Student: A histidine on a helix sits amid the site this antibody covers on the single-stranded DNA-binding protein of Enterococcus plantarum.

The target is: MERGSLMNADNLVVLNGRLTKEVDLRYSQNGNAVAKFTVAVSRSRKEQDGSRKADFHNCIAFLKTAEIIADHFIKGSMIGIVGELQDNNYEKDGVKHYNKQIVVDTFGFRESRASSDN

The starting antibody is: VH: QVQLVQSGGEVKKPGASVKVSCKASGYTSNYYAISWVRQAPGQGLEWMGWIQMNSGAANYEQKFQGRVTMTTDTSTGTAYMELRSLTSDDTAVYYCARRDLTNILTNYIPGLDVWGQGTTVTVSS VL: DIQLTQSPDSLAVSLGERATINCKSSQSLFRSYRNKYRLAWYQQKPGQPPKLLIYWASDRASGVPDRFSGSGSGTDFTLTISSLQAEDVAVYYCQQSHRRPWTFGGGTKVDIK

Predicted starting complex, target first:
Amino acid sequence: MERGSLMNADNLVVLNGRLTKEVDLRYSQNGNAVAKFTVAVSRSRKEQDGSRKADFHNCIAFLKTAEIIADHFIKGSMIGIVGELQDNNYEKDGVKHYNKQIVVDTFGFRESRASSDN
Amino acid sequence: QVQLVQSGGEVKKPGASVKVSCKASGYTSNYYAISWVRQAPGQGLEWMGWIQMNSGAANYEQKFQGRVTMTTDTSTGTAYMELRSLTSDDTAVYYCARRDLTNILTNYIPGLDVWGQGTTVTVSS
Amino acid sequence: DIQLTQSPDSLAVSLGERATINCKSSQSLFRSYRNKYRLAWYQQKPGQPPKLLIYWASDRASGVPDRFSGSGSGTDFTLTISSLQAEDVAVYYCQQSHRRPWTFGGGTKVDIK
């Protein structure tokens, strides 16, 4: 399996959640596809008002993975992600910004919890 | 073997709403999308939007934003399209059509491979 | 949005002769996935829903006779019916799936001369 080495990596992220906005598909100067999107993952603990907080995870995908994700997932779509966490640092106006992103290795469709209870 | 069966035709007055159903049969997975496409008499095909059966996520064409709601009932394999505030310009045949999502990594067919029979909606005063 | 322009609007062809329908896209439909073009062709006979004929610009859908072929690249695409049969009288639509919203061409009516 081409992806067996990632199963043994020291850096593995698994997410299951919903896209918060449309996938941002762009092409590099070399014509390579790049897709950026954000996955909201609900926490298991409920707040006092019965709601659940969500964490928002920035994801990036490349090449055919980017194009497939952009075609088939929209705001509100459920998605499963397997990938790795990477720095996404940059400097603007002399100020350094230290950010993280998840580089997608594999992805999958997921069902809503209501449909899967059956 | 997979079929999409739509609800029957309807006659409506301006200002009313219509809700068209689209039931999938012969298919046991919810990994597909239902697109809604309409065709006014003597005209071409017009996209309205689509909904993913597996997630309930829907995307509407700008022309219909605010007037259309697409929903699903995954327990019955049924998609619904509700169009509100009807005018005579909404007289058309409304089709549902499937986009199969199960083979996106292998032998994906980018197209609408299964179509419902159409539902005629007539809006007249 | 990507516009698809079909030509001609209508076409009359003698039985057994070649029919050629053109579809021009306002943008390239190329996808690095499969190195193909995200263009489909549909046939719609009177009183019937559309039927998928061609996808990936050149791949025939299951059950479609081999007299139907699709070709083209970039922005310019062609549907060819190599030997027109009586049952091929229909309206033909191209459709792109390169960028949302997906769009249809205006249609080309094919009749027997």

How should I read the results?

Tutor: All structures and outcomes come from a predictive model, with no experimental check. Numbering runs sequentially along each chain. That histidine is H72, and each candidate is compared with the parent sequence, the best design so far.

Student: What about heavy-chain L to V at position 101, with light-chain Y to N at 33 and R to N at 100?

Tutor: L101 rests against target H72 and F109, Y33 against K64 and I68, and R100 salt-bridges E22. Computed binding goes down. No reliable pose emerges, so lost packing and lost charge pairing are both suspects.

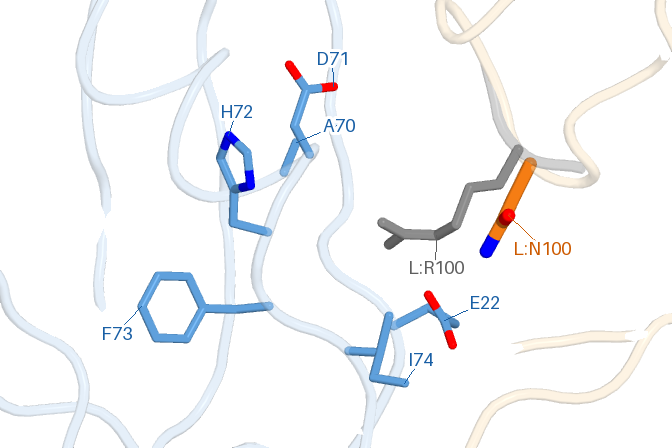
Light-chain R to N at position 100, overlaid on the parent pose near target E22 and D71, with old side chain gray, new orange and target blue. The close-ups each come from a single predicted structure, whose polar contacts are dashed; only those that persist from model to model count as bonds in the text.

Student: Heavy-chain N to Q at position 30, Y to E at 31 and N to V at 59?

Tutor: N30 hydrogen-bonds target E111, Y31 lies against F109 and E111, and N59 grazes E22 and I74. The combination is computed to be unfavorable. Its placement is uncertain, but a glutamate beside E111 could be repelled.

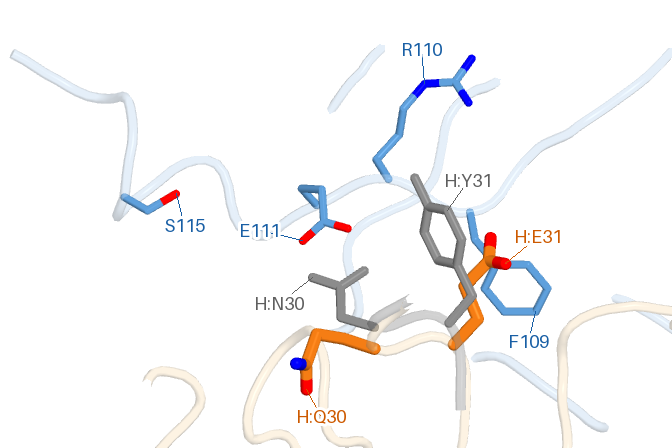
Heavy-chain N to Q at position 30 and Y to E at 31, near target F109 and E111.

Student: Heavy-chain N to S at position 54 and R to K at 99, with light-chain S to Y at 97?

Tutor: N54 hydrogen-bonds the target backbone at R110 and S112, R99 bonds to D71 and H72, and S97 skims D71. This is expected to be a weaker binder. It has no dependable pose; perhaps serine cannot reach R110.

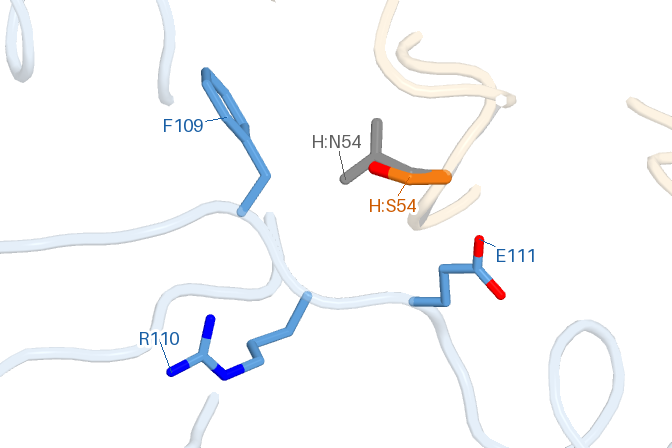
Heavy-chain N to S at position 54, near target R110.

Student: Heavy-chain Q to S at position 52 and R to L at 99, with light-chain S to N at 97?

Tutor: Q52 hydrogen-bonds target S77 and the H72 backbone, alongside the R99 and S97 contacts just described. Computed binding falls. The pose is unresolved, though serine may be too short and leucine's side chain cannot hydrogen-bond.

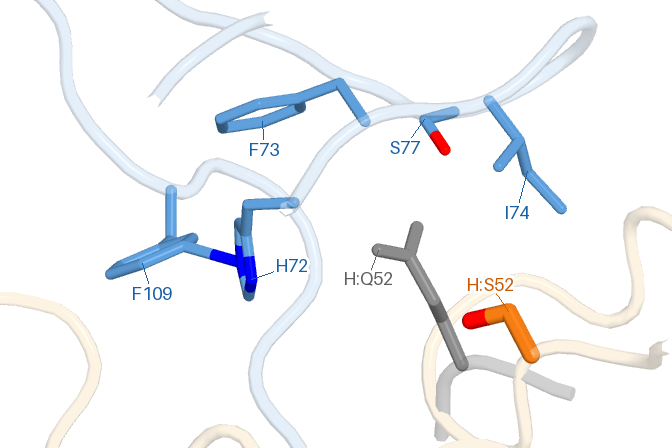
Heavy-chain Q to S at position 52, near target H72 and S77.

Student: Heavy-chain Q to E at position 52 and L to Y at 105, with light-chain S to T at 32?

Tutor: Besides Q52's bonds, L105 leans on target F107 and S32 hydrogen-bonds E67. Computed binding goes up, and this becomes the parent sequence. E52 keeps S77, T32 keeps E67, and Y105 both contacts F107 and hydrogen-bonds its backbone. Tyrosine's ring and hydroxyl may suit that exposed strand, but no mutation is isolated.

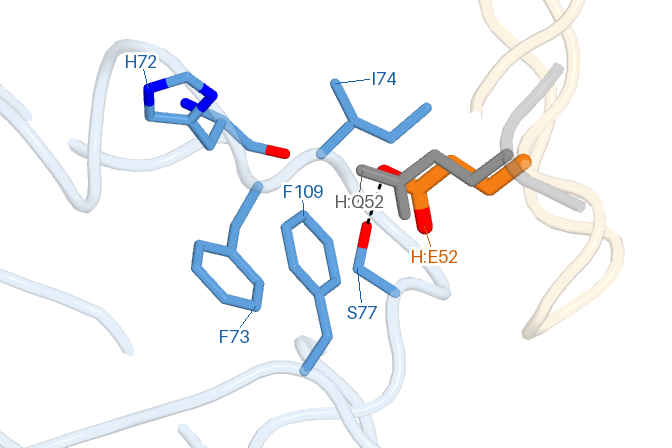
Heavy-chain Q to E at position 52, near target H72 and S77.

Student: Heavy-chain S to Y at position 55, A to Q at 57 and Y to Q at 108?

Tutor: S55 nestles against target S77 and M78, A57 against I74 and G76, and Y108 against H72. Computed binding drops sharply, leaving no trustworthy pose. Larger side chains probably crowd the strand at G76 to M78.

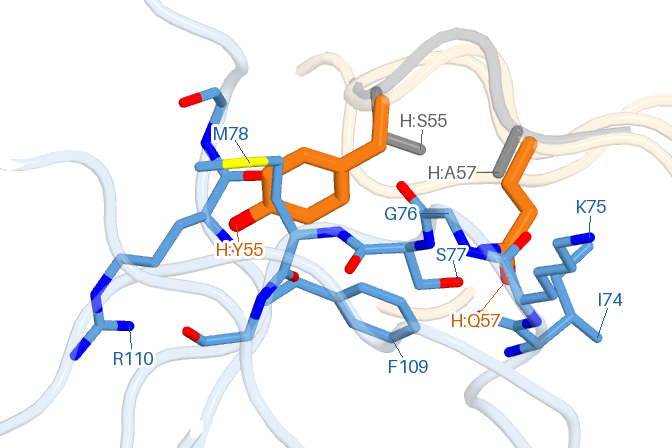
Heavy-chain S to Y at position 55 and A to Q at 57, overlaid on the parent pose near target I74 to M78.

Student: Heavy-chain E to S at position 52 and I to F at 104, with light-chain R to E at 100?

Tutor: E52 bonds to target S77, I104 fits among I68, H72 and F109, and R100 pairs with E22. These are computed to be strongly unfavorable. Without a credible pose, I can only suspect crowding by phenylalanine or repulsion from E22.

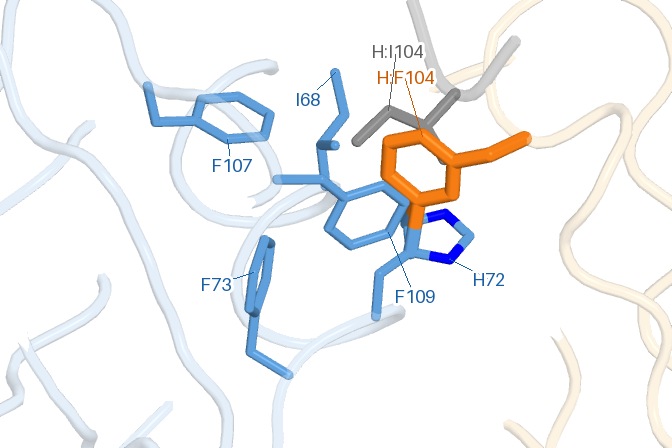
Heavy-chain I to F at position 104, among target I68, H72 and F109.

Student: Heavy-chain L to I at position 101 and Y to K at 105, with light-chain Y to Q at 33?

Tutor: L101 meets target F109, Y105 meets F107, and Y33 covers K64, E67 and I68. A much weaker binder is expected. The model cannot place it confidently; losing both aromatic rings may cost too much packing.

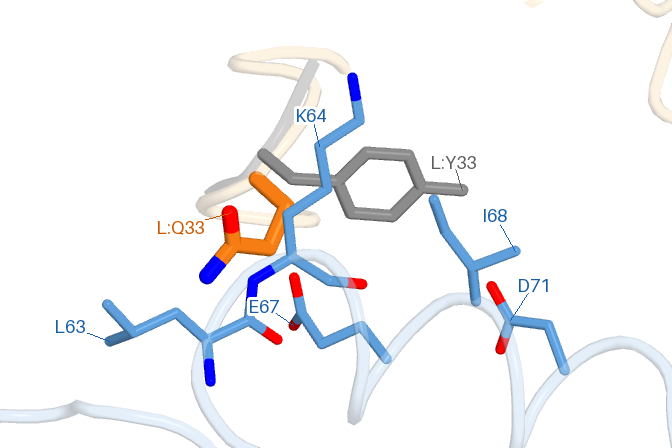
Light-chain Y to Q at position 33, overlaid on the parent pose near target K64, E67 and I68.

Student: Heavy-chain N to T at position 30, with light-chain T to S at 32?

Tutor: N30 hydrogen-bonds target E111, and T32 does likewise with E67. Computed binding hardly moves, so the parent sequence stays. T30 preserves its bond while S32 only brushes E67, suggesting some latitude for small polar residues.

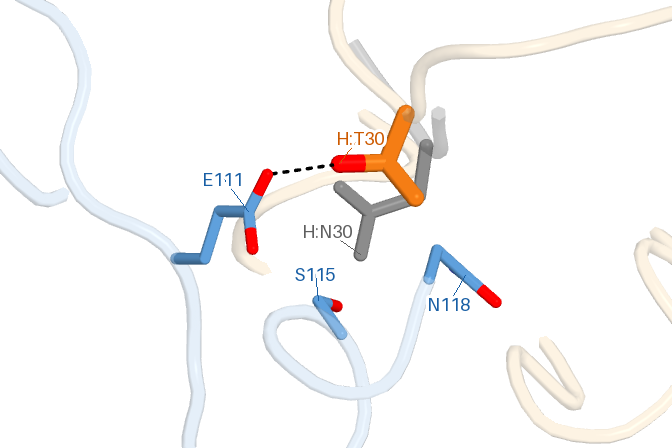
Heavy-chain N to T at position 30, near target E111.

Student: Heavy-chain Y to V at position 108, with light-chain R to A at 31?

Tutor: Y108 rests on target H72, and R31 salt-bridges D71. Computed binding is essentially unchanged, and neither mutation is kept. V108 scarcely reaches H72 and A31 loses contact, so those interactions look dispensable, though heavy-chain Y31's new bond to the E111 backbone may compensate.

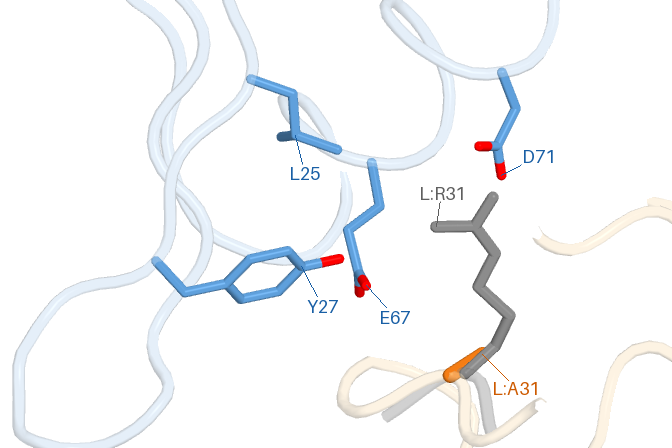
Light-chain R to A at position 31, near target E67 and D71.

Student: Heavy-chain W to R at position 50, with light-chain Y to K at 33 and R to Y at 100?

Tutor: W50 covers target I74, Y33 lies along the K64 helix, and R100 pairs with E22. Computed binding goes far down, with no settled pose. Charges replacing aromatic packing, or the missing salt bridge, could explain it.

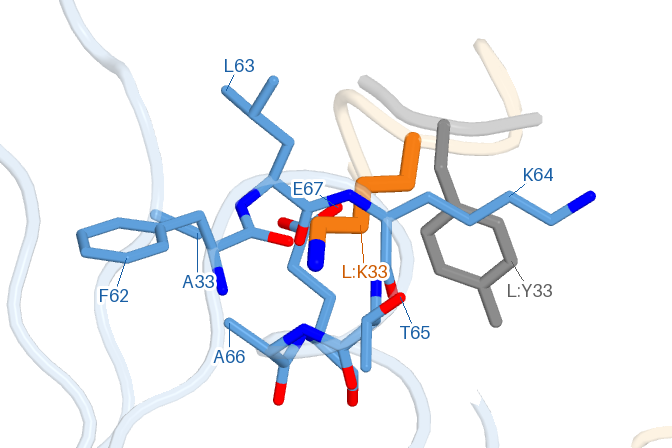
Light-chain Y to K at position 33, overlaid on the parent pose near target K64 and E67.

Student: Heavy-chain N to D at position 107, with light-chain R to Y at 38?

Tutor: N107 has no lasting target contact, while R38 salt-bridges D71. The pair is computed to be favorable and joins the parent sequence. Neither new residue holds a steady contact, but heavy-chain I104 gains target F73, and light-chain Y33 gains N32 and L63 while leaving I68. The loops may settle differently; the cause is unclear.

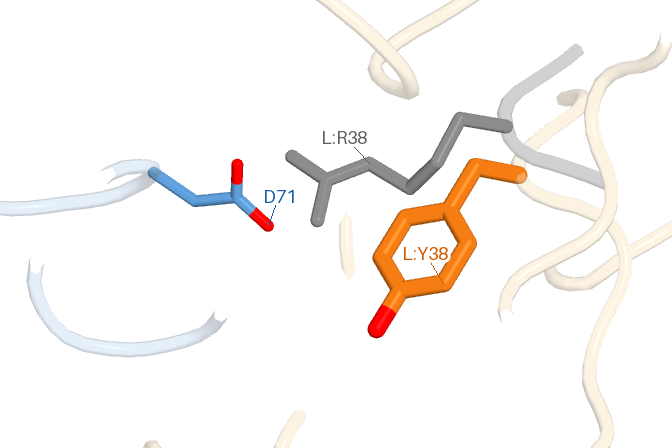
Light-chain R to Y at position 38, near target D71.

Student: Heavy-chain Y to S at position 31 and Y to G at 108?

Tutor: Y31 spans target F109 to E111, and Y108 contacts H72. Expect a far weaker binder, with no convincing pose. Valine is tolerated at 108, so suspicion leans toward losing Y31, although glycine could also loosen its loop.

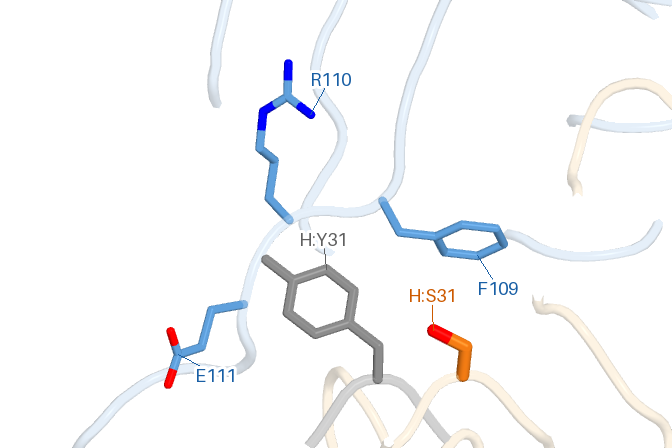
Heavy-chain Y to S at position 31, near target F109 to E111.

Student: Heavy-chain A to V at position 58 and R to K at 99, with light-chain A to F at 61?

Tutor: A58 grazes target I74, R99 now only skims H72, and A61 makes no steady contact. This is expected to be a stronger binder and becomes the parent sequence. The new residues remain marginal, while heavy-chain Y105 gains packing and a backbone bond with target E2. Any benefit seems indirect.

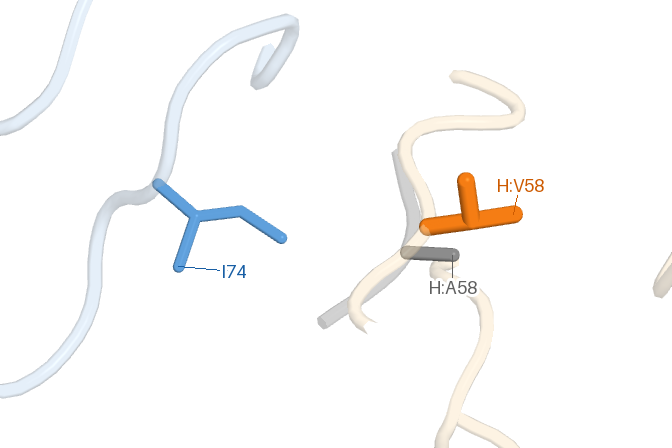
Heavy-chain A to V at position 58, near target I74.

Student: Heavy-chain Y to S at position 31, with light-chain Y to D at 38?

Tutor: Y31 still spans target F109 to E111, and Y38 now hydrogen-bonds D71. Computed binding plunges. S31 hardly reaches E111, D38 loses contact, and heavy-chain Y105 releases E2. The missing ring probably matters, but aspartate could also be repelled by D71.

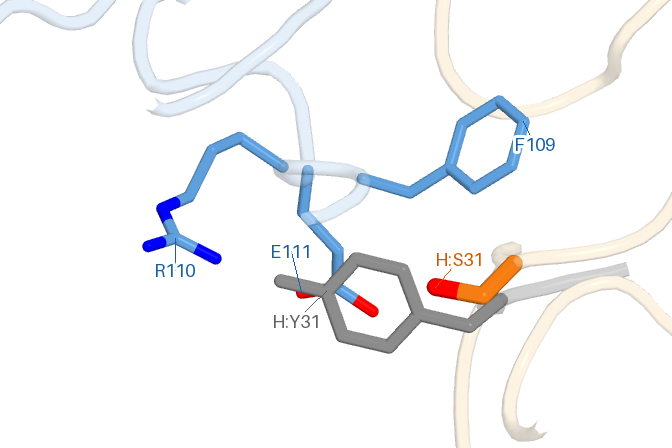
Heavy-chain Y to S at position 31, beside target F109, R110 and E111.

Student: Which design comes out best?

Tutor: The one carrying heavy-chain E52, V58, K99, Y105 and D107 with light-chain T32, Y38 and F61. It is predicted to bind far better than the start, with a moderately confident interface.

Its sequence is: VH: QVQLVQSGGEVKKPGASVKVSCKASGYTSNYYAISWVRQAPGQGLEWMGWIEMNSGAVNYEQKFQGRVTMTTDTSTGTAYMELRSLTSDDTAVYYCARKDLTNIYTDYIPGLDVWGQGTTVTVSS VL: DIQLTQSPDSLAVSLGERATINCKSSQSLFRTYRNKYYLAWYQQKPGQPPKLLIYWASDRFSGVPDRFSGSGSGTDFTLTISSLQAEDVAVYYCQQSHRRPWTFGGGTKVDIK

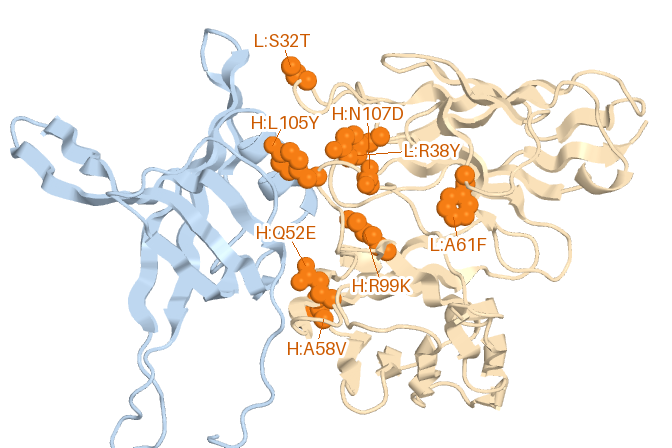
The final complex, with target pale blue, antibody pale orange and mutated side chains as orange spheres.

Student: So what does this target want?

Tutor: The predictions favor hydrophobic packing ringed by polar contacts, though grouped mutations leave individual credit uncertain. On the heavy chain, that means aliphatic L101 and I104 against the target patch around H72 and F109, with aromatic Y31 by F109 to E111, W50 on I74 and Y105 on F107. E52 and N54 supply hydrogen bonds, while positions 55 and 57 stay small. On the light chain, they favor Y33 along the K64 helix and positive R100 facing E22; individual salt bridges to D71 appear optional. Avoid stripping those aromatic rings, crowding G76 to M78, or pointing acidic side chains at E22, D71 or E111.